Interviewer: The target is single-strand binding protein from Actinomycetes: MTIPTQMSLTGFIATAPQLTFGQNGVARLHTRVGVDQYRQETDGGWTKLDPTFHDLVMFHTRAERAYGRFQVGDQIIASGYVHEFERTRNGASEMREQFVAKRMGHDPDRTKYEIHRRQPDHTPEPPGPGATPPTLHAV

The starting nanobody, numbered sequentially along its chain, is: EVQLVESGGGLVQPGGSLTLSCAASGFTIRGILMAWYRQAPGKKRELVAFILTPSNIQYMDSVKGRFTISRDNAKNSVYLQMNSLRAEDTAVYYCAALDVEEGDRSWGQGTLVTVSS

Predicted structure:
Amino acid sequence: MTIPTQMSLTGFIATAPQLTFGQNGVARLHTRVGVDQYRQETDGGWTKLDPTFHDLVMFHTRAERAYGRFQVGDQIIASGYVHEFERTRNGASEMREQFVAKRMGHDPDRTKYEIHRRQPDHTPEPPGPGATPPTLHAV
Amino acid sequence: EVQLVESGGGLVQPGGSLTLSCAASGFTIRGILMAWYRQAPGKKRELVAFILTPSNIQYMDSVKGRFTISRDNAKNSVYLQMNSLRAEDTAVYYCAALDVEEGDRSWGQGTLVTVSS
């Protein structure tokens, strides 16, 4: 049994995410993601290089949710795959790539955040005779 | 016209401190990835630090803990506080604005920092 995996991209949101909708109504989120780069030196040390920037896209409902949850500067981890495509620019064809994120989250190693955990649905109403649901509140 | 003007360079003794300033004009720095680079004689220009937001800051290893990059969007300015300076910090320091869409950089003219007895 092989562990199912996807590619990952770790970096930061470098441009304000843009949300658009196609002719079929499918949402598409686009941003540029910056990725830190390093070079290993012959003496075993590391030299920090300029970050590189890459297209990241998301589709469908998760793109709409991400649009409200990510902004410039956020440190992120994304799971998905690289999509290569051909684009004509200034009359010349060139190969481009974009990271198609199926999941995206804030990187907890680089960002502090709070998790708002979903509570069970709890509608207060007067109990009928003999009905006492168990309820426990944290103090 | 887009311009970046560095100031604050000079001669300082080892262990000393300097504050570099970069004033931008012709564009607003808000939302723009800003950076400091340096170039010592005979060496390649190298990234020192960059800042996108106050919580998105990175430094080269050799300056971490000694240098602090900051920005003041209201003054359209970026700063580099340099403490515990060493001889190897001697370089021309450049402010840059990075165009993350096209990969181009807008450069200042540079300010010389010399760390010497």

All structures and binding changes here come from a computational model assessing predicted interfaces, not from measurement.

What do the binder mutations L33H and L52M do?

Designer: Predicted affinity is far lower. In the parent, Leu33 in CDR1 rests against target Phe12 and Phe53, and Leu52 in CDR2 against target Phe12 and Val72. The mutant cannot be placed reliably. Polar histidine may suit that hydrophobic patch poorly, though either mutation could be responsible.

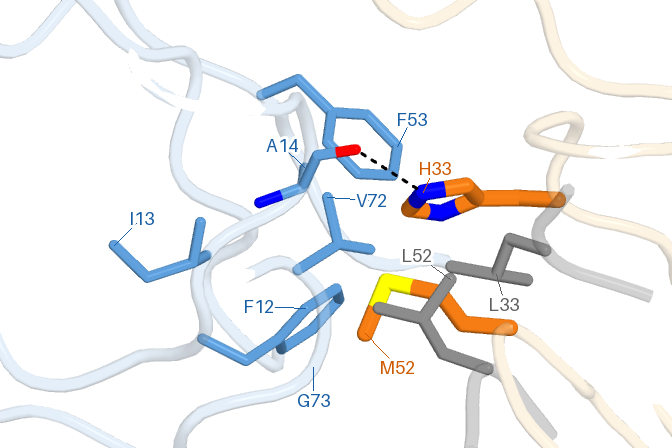
L33H and L52M near target Phe12, Phe53 and Val72, with old side chains gray, new ones orange and target residues blue. Each close-up shows one of several predicted models, with close polar atoms joined by dashes; the text follows the consensus of the predictions, so the two can differ.

Interviewer: How about Q58Y with E101A?

Designer: Computed binding drops sharply. The parent's Gln58 in CDR2 hydrogen-bonds to target Asp36 and Lys48, while its Glu101 in CDR3 leans on target Arg32. Without a dependable model of the mutant complex, it is unclear which change matters.

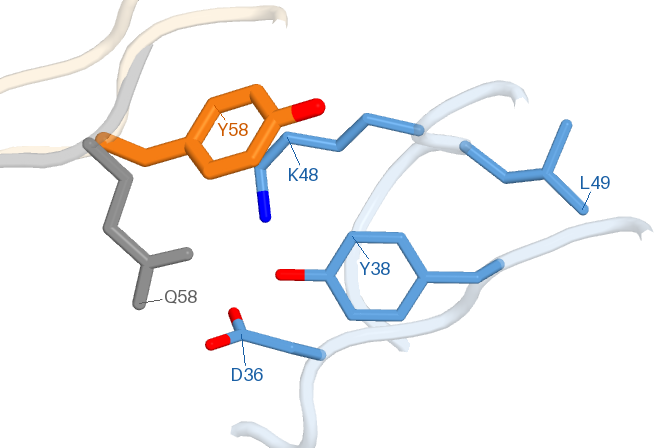
Q58Y overlaid on the parent's pose, near target Asp36 and Lys48.

Interviewer: And N56H with Q58K?

Designer: Predicted affinity is about the same, so the parent stays. In CDR2, His56 keeps asparagine's contacts with target Phe12 and Gly73 and adds a hydrogen bond to target Gln75. Binder Lys58 trades glutamine's hydrogen bonds for a salt bridge to target Asp36, but sits near positive target Arg110. Gains and costs may cancel.

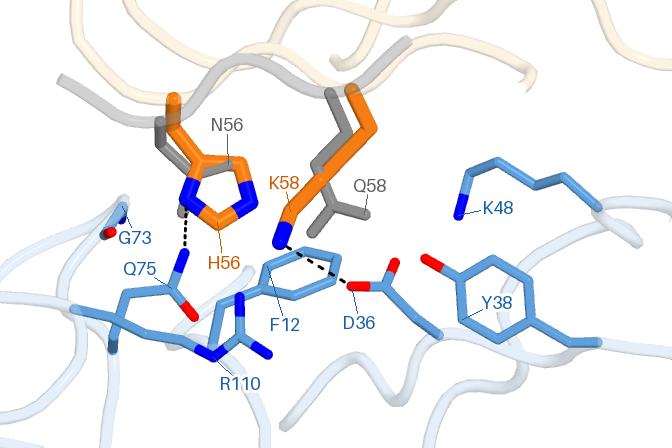
N56H and Q58K near target Asp36, Gly73, Gln75 and Arg110.

Interviewer: What happens with L52I and N56D?

Designer: The calculation disfavors them. Both parent residues touch target Phe12, and binder Asn56 hydrogen-bonds to the backbone of target Gly73. Aspartate's charged side chain cannot donate a hydrogen bond, which might matter, but the mutant's placement is uncertain.

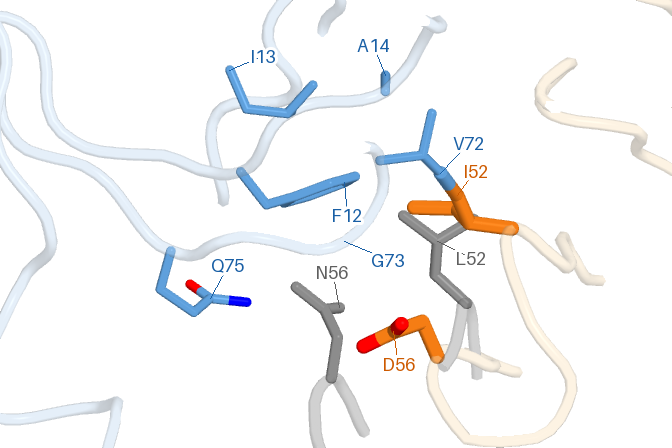
L52I and N56D near target Phe12, Val72 and Gly73.

Interviewer: Suppose L52I comes with V100T instead?

Designer: That mutant is predicted to bind much more weakly. The parent's Val100 in CDR3 lies against target Ala14 and Phe53, so threonine would bring a hydroxyl to a nonpolar spot. No trustworthy pose emerges, and isoleucine's different branching is also a suspect.

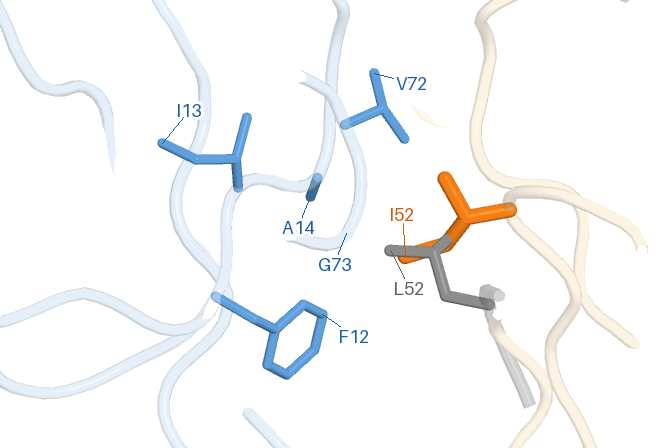
L52I near target Phe12, Ala14 and Val72.

Interviewer: What about I32L and L98H?

Designer: Computed binding goes down. Neither Ile32 in CDR1 nor Leu98 in CDR3 touches the target consistently in the parent, and the mutant has no settled pose, so contacts do not explain this.

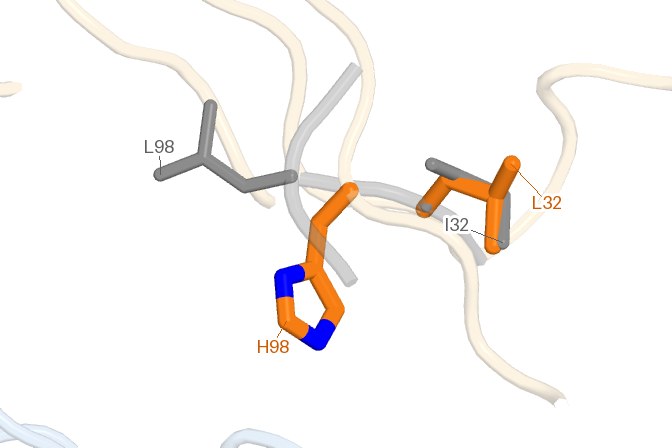
I32L and L98H overlaid on the parent's pose, with no target residue close enough to draw.

Interviewer: And Q58S with V100P?

Designer: Predicted affinity is far higher, and this becomes the parent. Binder Ser58 keeps a hydrogen bond to target Lys48 while giving up target Asp36. Binder Pro100, like valine, touches target Ala14 and Phe53 and hydrogen-bonds through its backbone to target Arg32.

Elsewhere, binder Phe50, Leu52 and Leu98 gain contacts with target Lys48, Ala14 and Pro51 respectively, while binder Glu101 leaves target Arg32. A smaller side chain and a stiffer loop may let the surfaces settle together, though the two effects are not separated here.

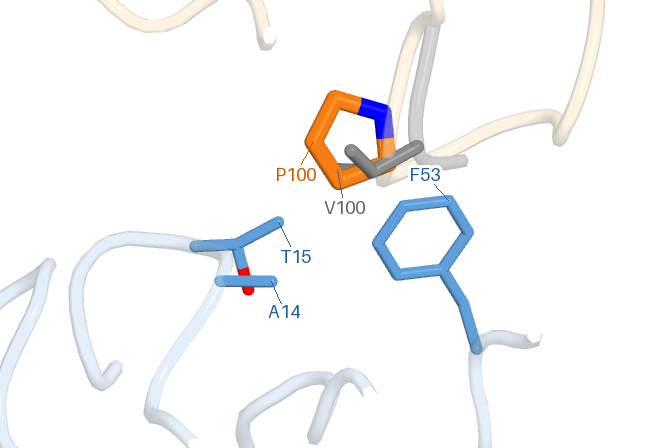
V100P near target Ala14, Thr15 and Phe53.

Interviewer: What do T53R and S58V do?

Designer: They are strongly disfavored by the calculation. The parent's Thr53 in CDR2 touches target Val72, where arginine may be too bulky, and valine cannot make serine's hydrogen bond to target Lys48. Both explanations are tentative because the mutant's pose is unresolved.

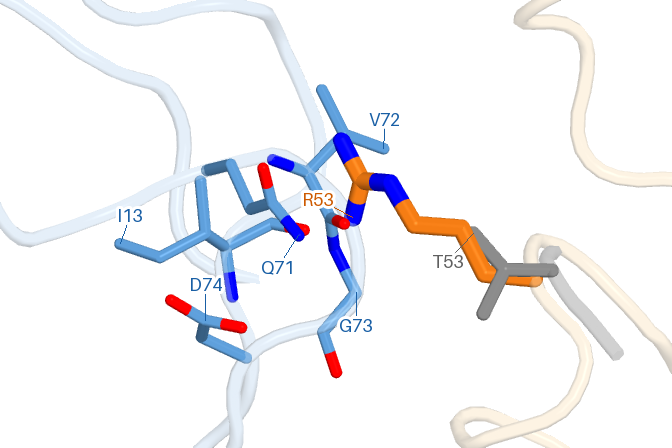
T53R overlaid on the parent's pose, near target Gln71, Val72 and Asp74.

Interviewer: How does L98K with P100V fare?

Designer: Predicted affinity is lower. Binder Lys98 replaces leucine's packing against target Pro51 with a hydrogen bond to its backbone, and reaches target Phe53. Binder Val100 keeps proline's contacts. The contacts offer no clear reason for the decline, but losing proline's rigidity might.

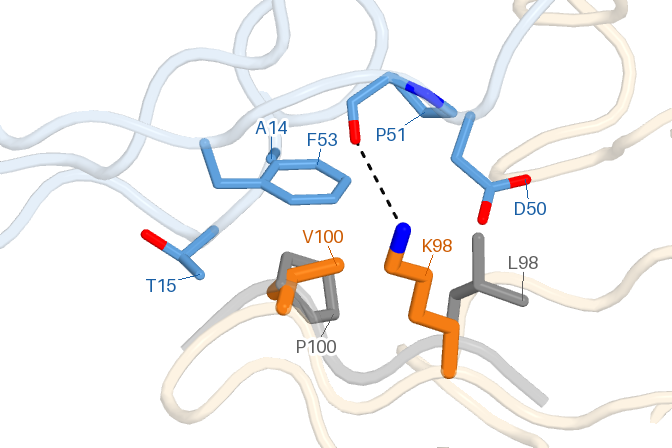
L98K and P100V near target Ala14, Pro51 and Phe53.

Interviewer: What about E101T, E102T and G103D, all in CDR3?

Designer: Computed binding goes up, and all three carry forward. Binder Asp103 forms a salt bridge with target Arg32, where glycine makes no lasting contact. That may outweigh the losses: binder Thr102 lacks glutamate's bridge to target Arg89, and binder Thr101 only grazes target Thr15, which glutamate rests against.

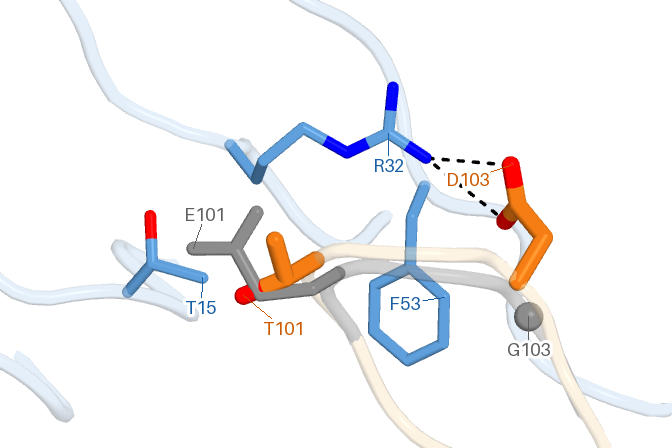
E101T and G103D near target Thr15, Arg32 and Phe53.

Interviewer: And F50L with D104E?

Designer: Computed binding is essentially unchanged, and the parent is kept. In CDR2, Leu50 retains phenylalanine's contacts with target Lys48 and Pro51, although both it and binder Leu33 lose target Phe12. A smaller hydrophobic residue seems tolerable. Binder position 104 has no persistent contact either way.

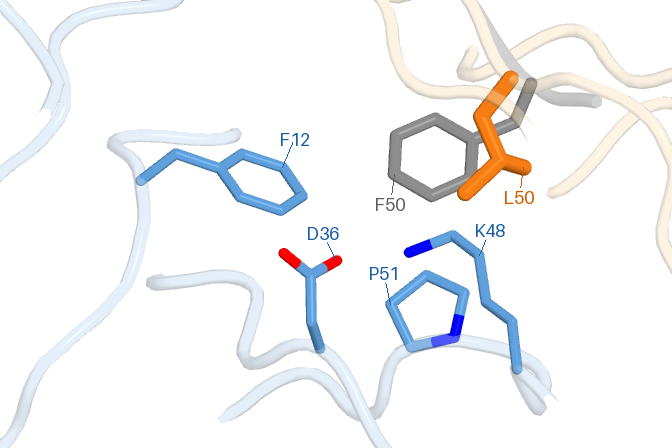
F50L near target Phe12, Lys48 and Pro51.

Interviewer: What comes of P100V with T101E?

Designer: The mutant is predicted to bind more weakly. Binder Val100 loses the contact proline now makes with target Thr15, while binder Glu101 picks it up. Both mutants that restore valine are disfavored, which suggests proline matters, although each includes another mutation.

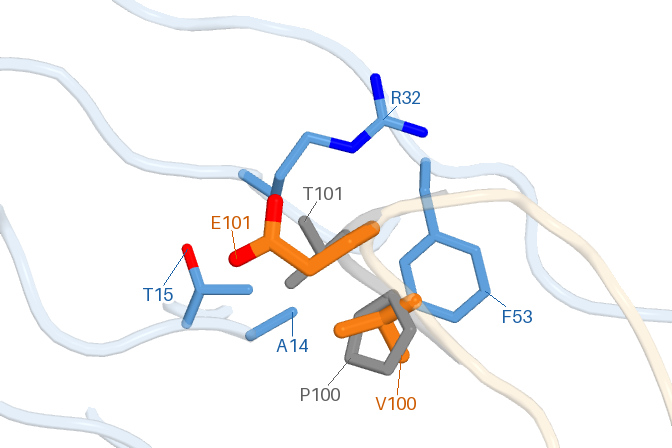
P100V and T101E near target Ala14, Thr15, Arg32 and Phe53.

Interviewer: How about I57T and L98R?

Designer: The calculation favors this pair, making it the new parent. Where leucine simply touches target Pro51, binder Arg98 hydrogen-bonds to that residue's backbone and lies against target Phe53. Arginine's long chain and flat, hydrogen-donating tip plausibly suit both jobs.

The gain comes despite lost contacts, including the bridge from binder Asp103 to target Arg32. Position 57 in CDR2 has no stable contact before or after, but could contribute indirectly.

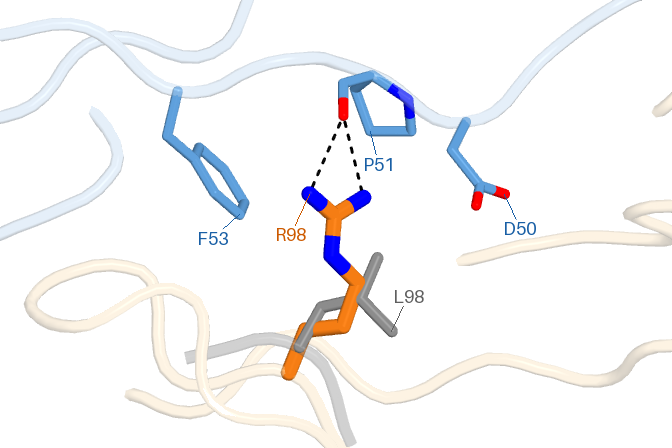
L98R near target Asp50, Pro51 and Phe53.

Interviewer: What do L33T, F50M and D103E give?

Designer: Lower predicted affinity. Binder Thr33 loses target Phe12 and only brushes target Phe53, while binder Met50 keeps target Pro51 but loses target Phe12 and Lys48. Binder Glu103 gains a salt bridge to target Arg32 and touches target Phe53, apparently too little to offset the thinner hydrophobic packing.

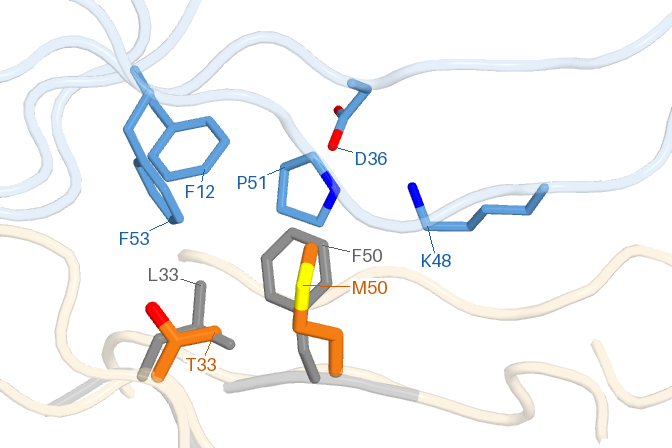
L33T and F50M near target Phe12, Lys48, Pro51 and Phe53.

Interviewer: And N56Q, S58D and D103L together?

Designer: Computed binding falls steeply. Binder Gln56 hydrogen-bonds to target Gln75 in place of the target Gly73 backbone. Binder Asp58 forms a salt bridge with target Lys48, but also approaches target Asp36, where like charges probably repel. Binder Leu103 settles against target Phe53. The repulsion and the lost backbone bond are both plausible costs.

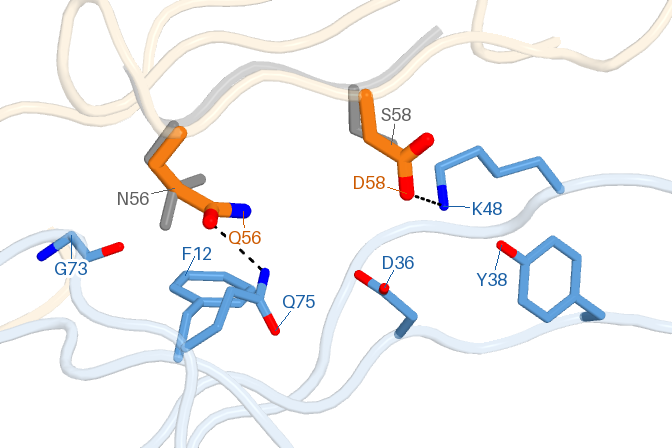
N56Q and S58D near target Asp36, Lys48, Gly73 and Gln75.

Interviewer: What happens with G31A and R98G?

Designer: Predicted affinity goes down. Ala31 in CDR1 gains a contact with target Val72, but binder Gly98 loses arginine's hold on target Pro51 and Phe53. The pose shifts: binder Asp99 now pairs with target Arg32, while framework Tyr37 leaves target Asp50 and binder Leu33 leaves target Phe12. A side chain at 98 may help keep the binder seated.

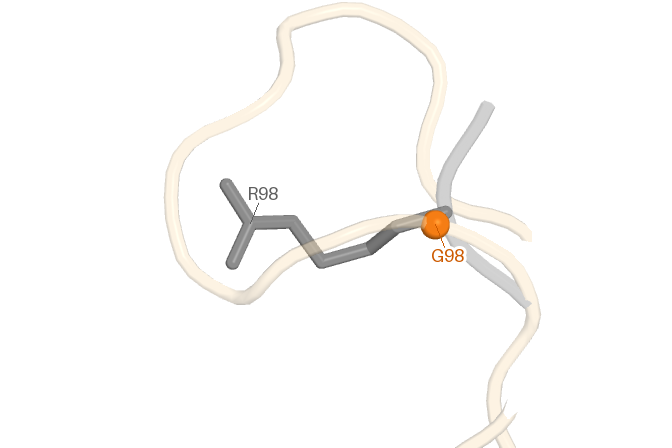
R98G with the parent overlaid on the new pose and no target residue close enough to draw.

Interviewer: How do R98Y and P100Y fare?

Designer: This mutant is expected to bind far more weakly. Both tyrosines touch target Phe53, but the hydrogen bonds from binder position 98 to target Pro51 and from the binder backbone at 100 to target Arg32 disappear. Aromatic bulk seems a poor substitute, even with binder Asp103 bridging to target Arg32 again.

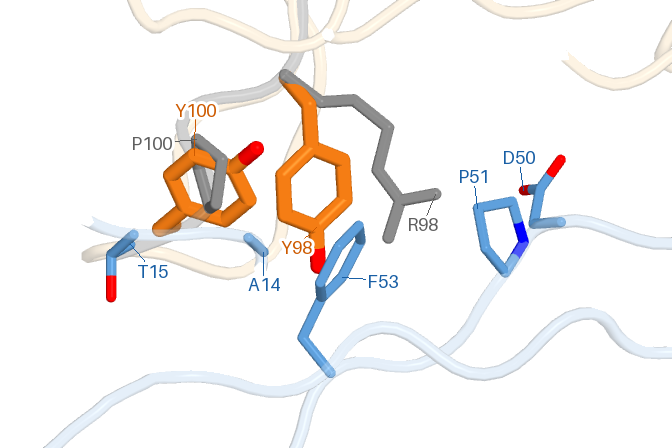
R98Y and P100Y near target Ala14, Thr15, Pro51 and Phe53.

Interviewer: What about S58Y with R98L?

Designer: The pair is disfavored by the calculation. Binder Tyr58 touches target Lys48 without serine's hydrogen bond, and binder Leu98 touches target Phe53 without arginine's bond to target Pro51. Binder Phe50 also loses target Lys48. These losses appear to outweigh a regained bridge between binder Asp103 and target Arg32.

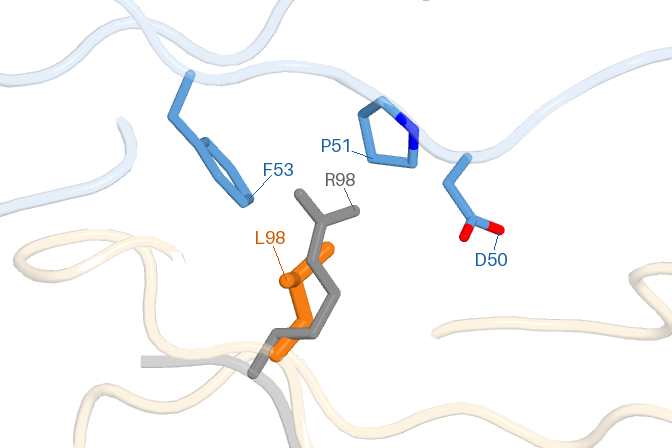
R98L near target Asp50, Pro51 and Phe53.

Interviewer: Which design comes out best overall?

Designer: The one carrying I57T, Q58S, L98R, V100P, E101T, E102T and G103D. Its predicted affinity is far higher than the starting nanobody's, and its interface is modelled with confidence.

Its sequence is: EVQLVESGGGLVQPGGSLTLSCAASGFTIRGILMAWYRQAPGKKRELVAFILTPSNTSYMDSVKGRFTISRDNAKNSVYLQMNSLRAEDTAVYYCAARDPTTDDRSWGQGTLVTVSS

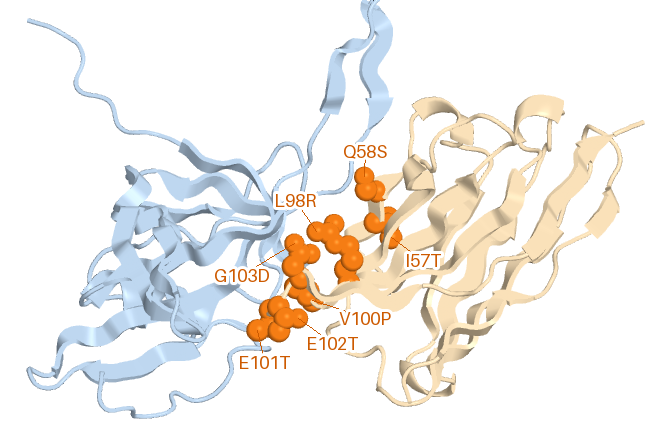
The final complex, with the target pale blue, the binder pale orange and side chains that differ from the start as orange spheres.

Interviewer: So what does this target want from a binder?

Designer: The predictions favor hydrophobic cover over target Phe12, Ala14, Pro51, Phe53 and Val72, supplied by binder Leu33, Phe50, Leu52 and Pro100. Leucine appears acceptable at 50, and proline is preferred at 100, perhaps for its stiffness.

Around that patch, they favor well-placed hydrogen bonds: binder Asn56 and Arg98 to the backbones of target Gly73 and Pro51 respectively, and the small binder Ser58 to target Lys48. Binder Tyr37 and Arg105 hold target Asp50, though neither is varied.

The calculation disfavors mutants with polar residues at binder position 33, isoleucine or methionine at 52, arginine at 53, or tyrosine, valine or aspartate at 58, as well as those giving up Arg98 or Pro100. These mutations all come in combinations, so each preference is an inference. An added salt bridge does not appear to repay the loss of central packing or backbone hydrogen bonds.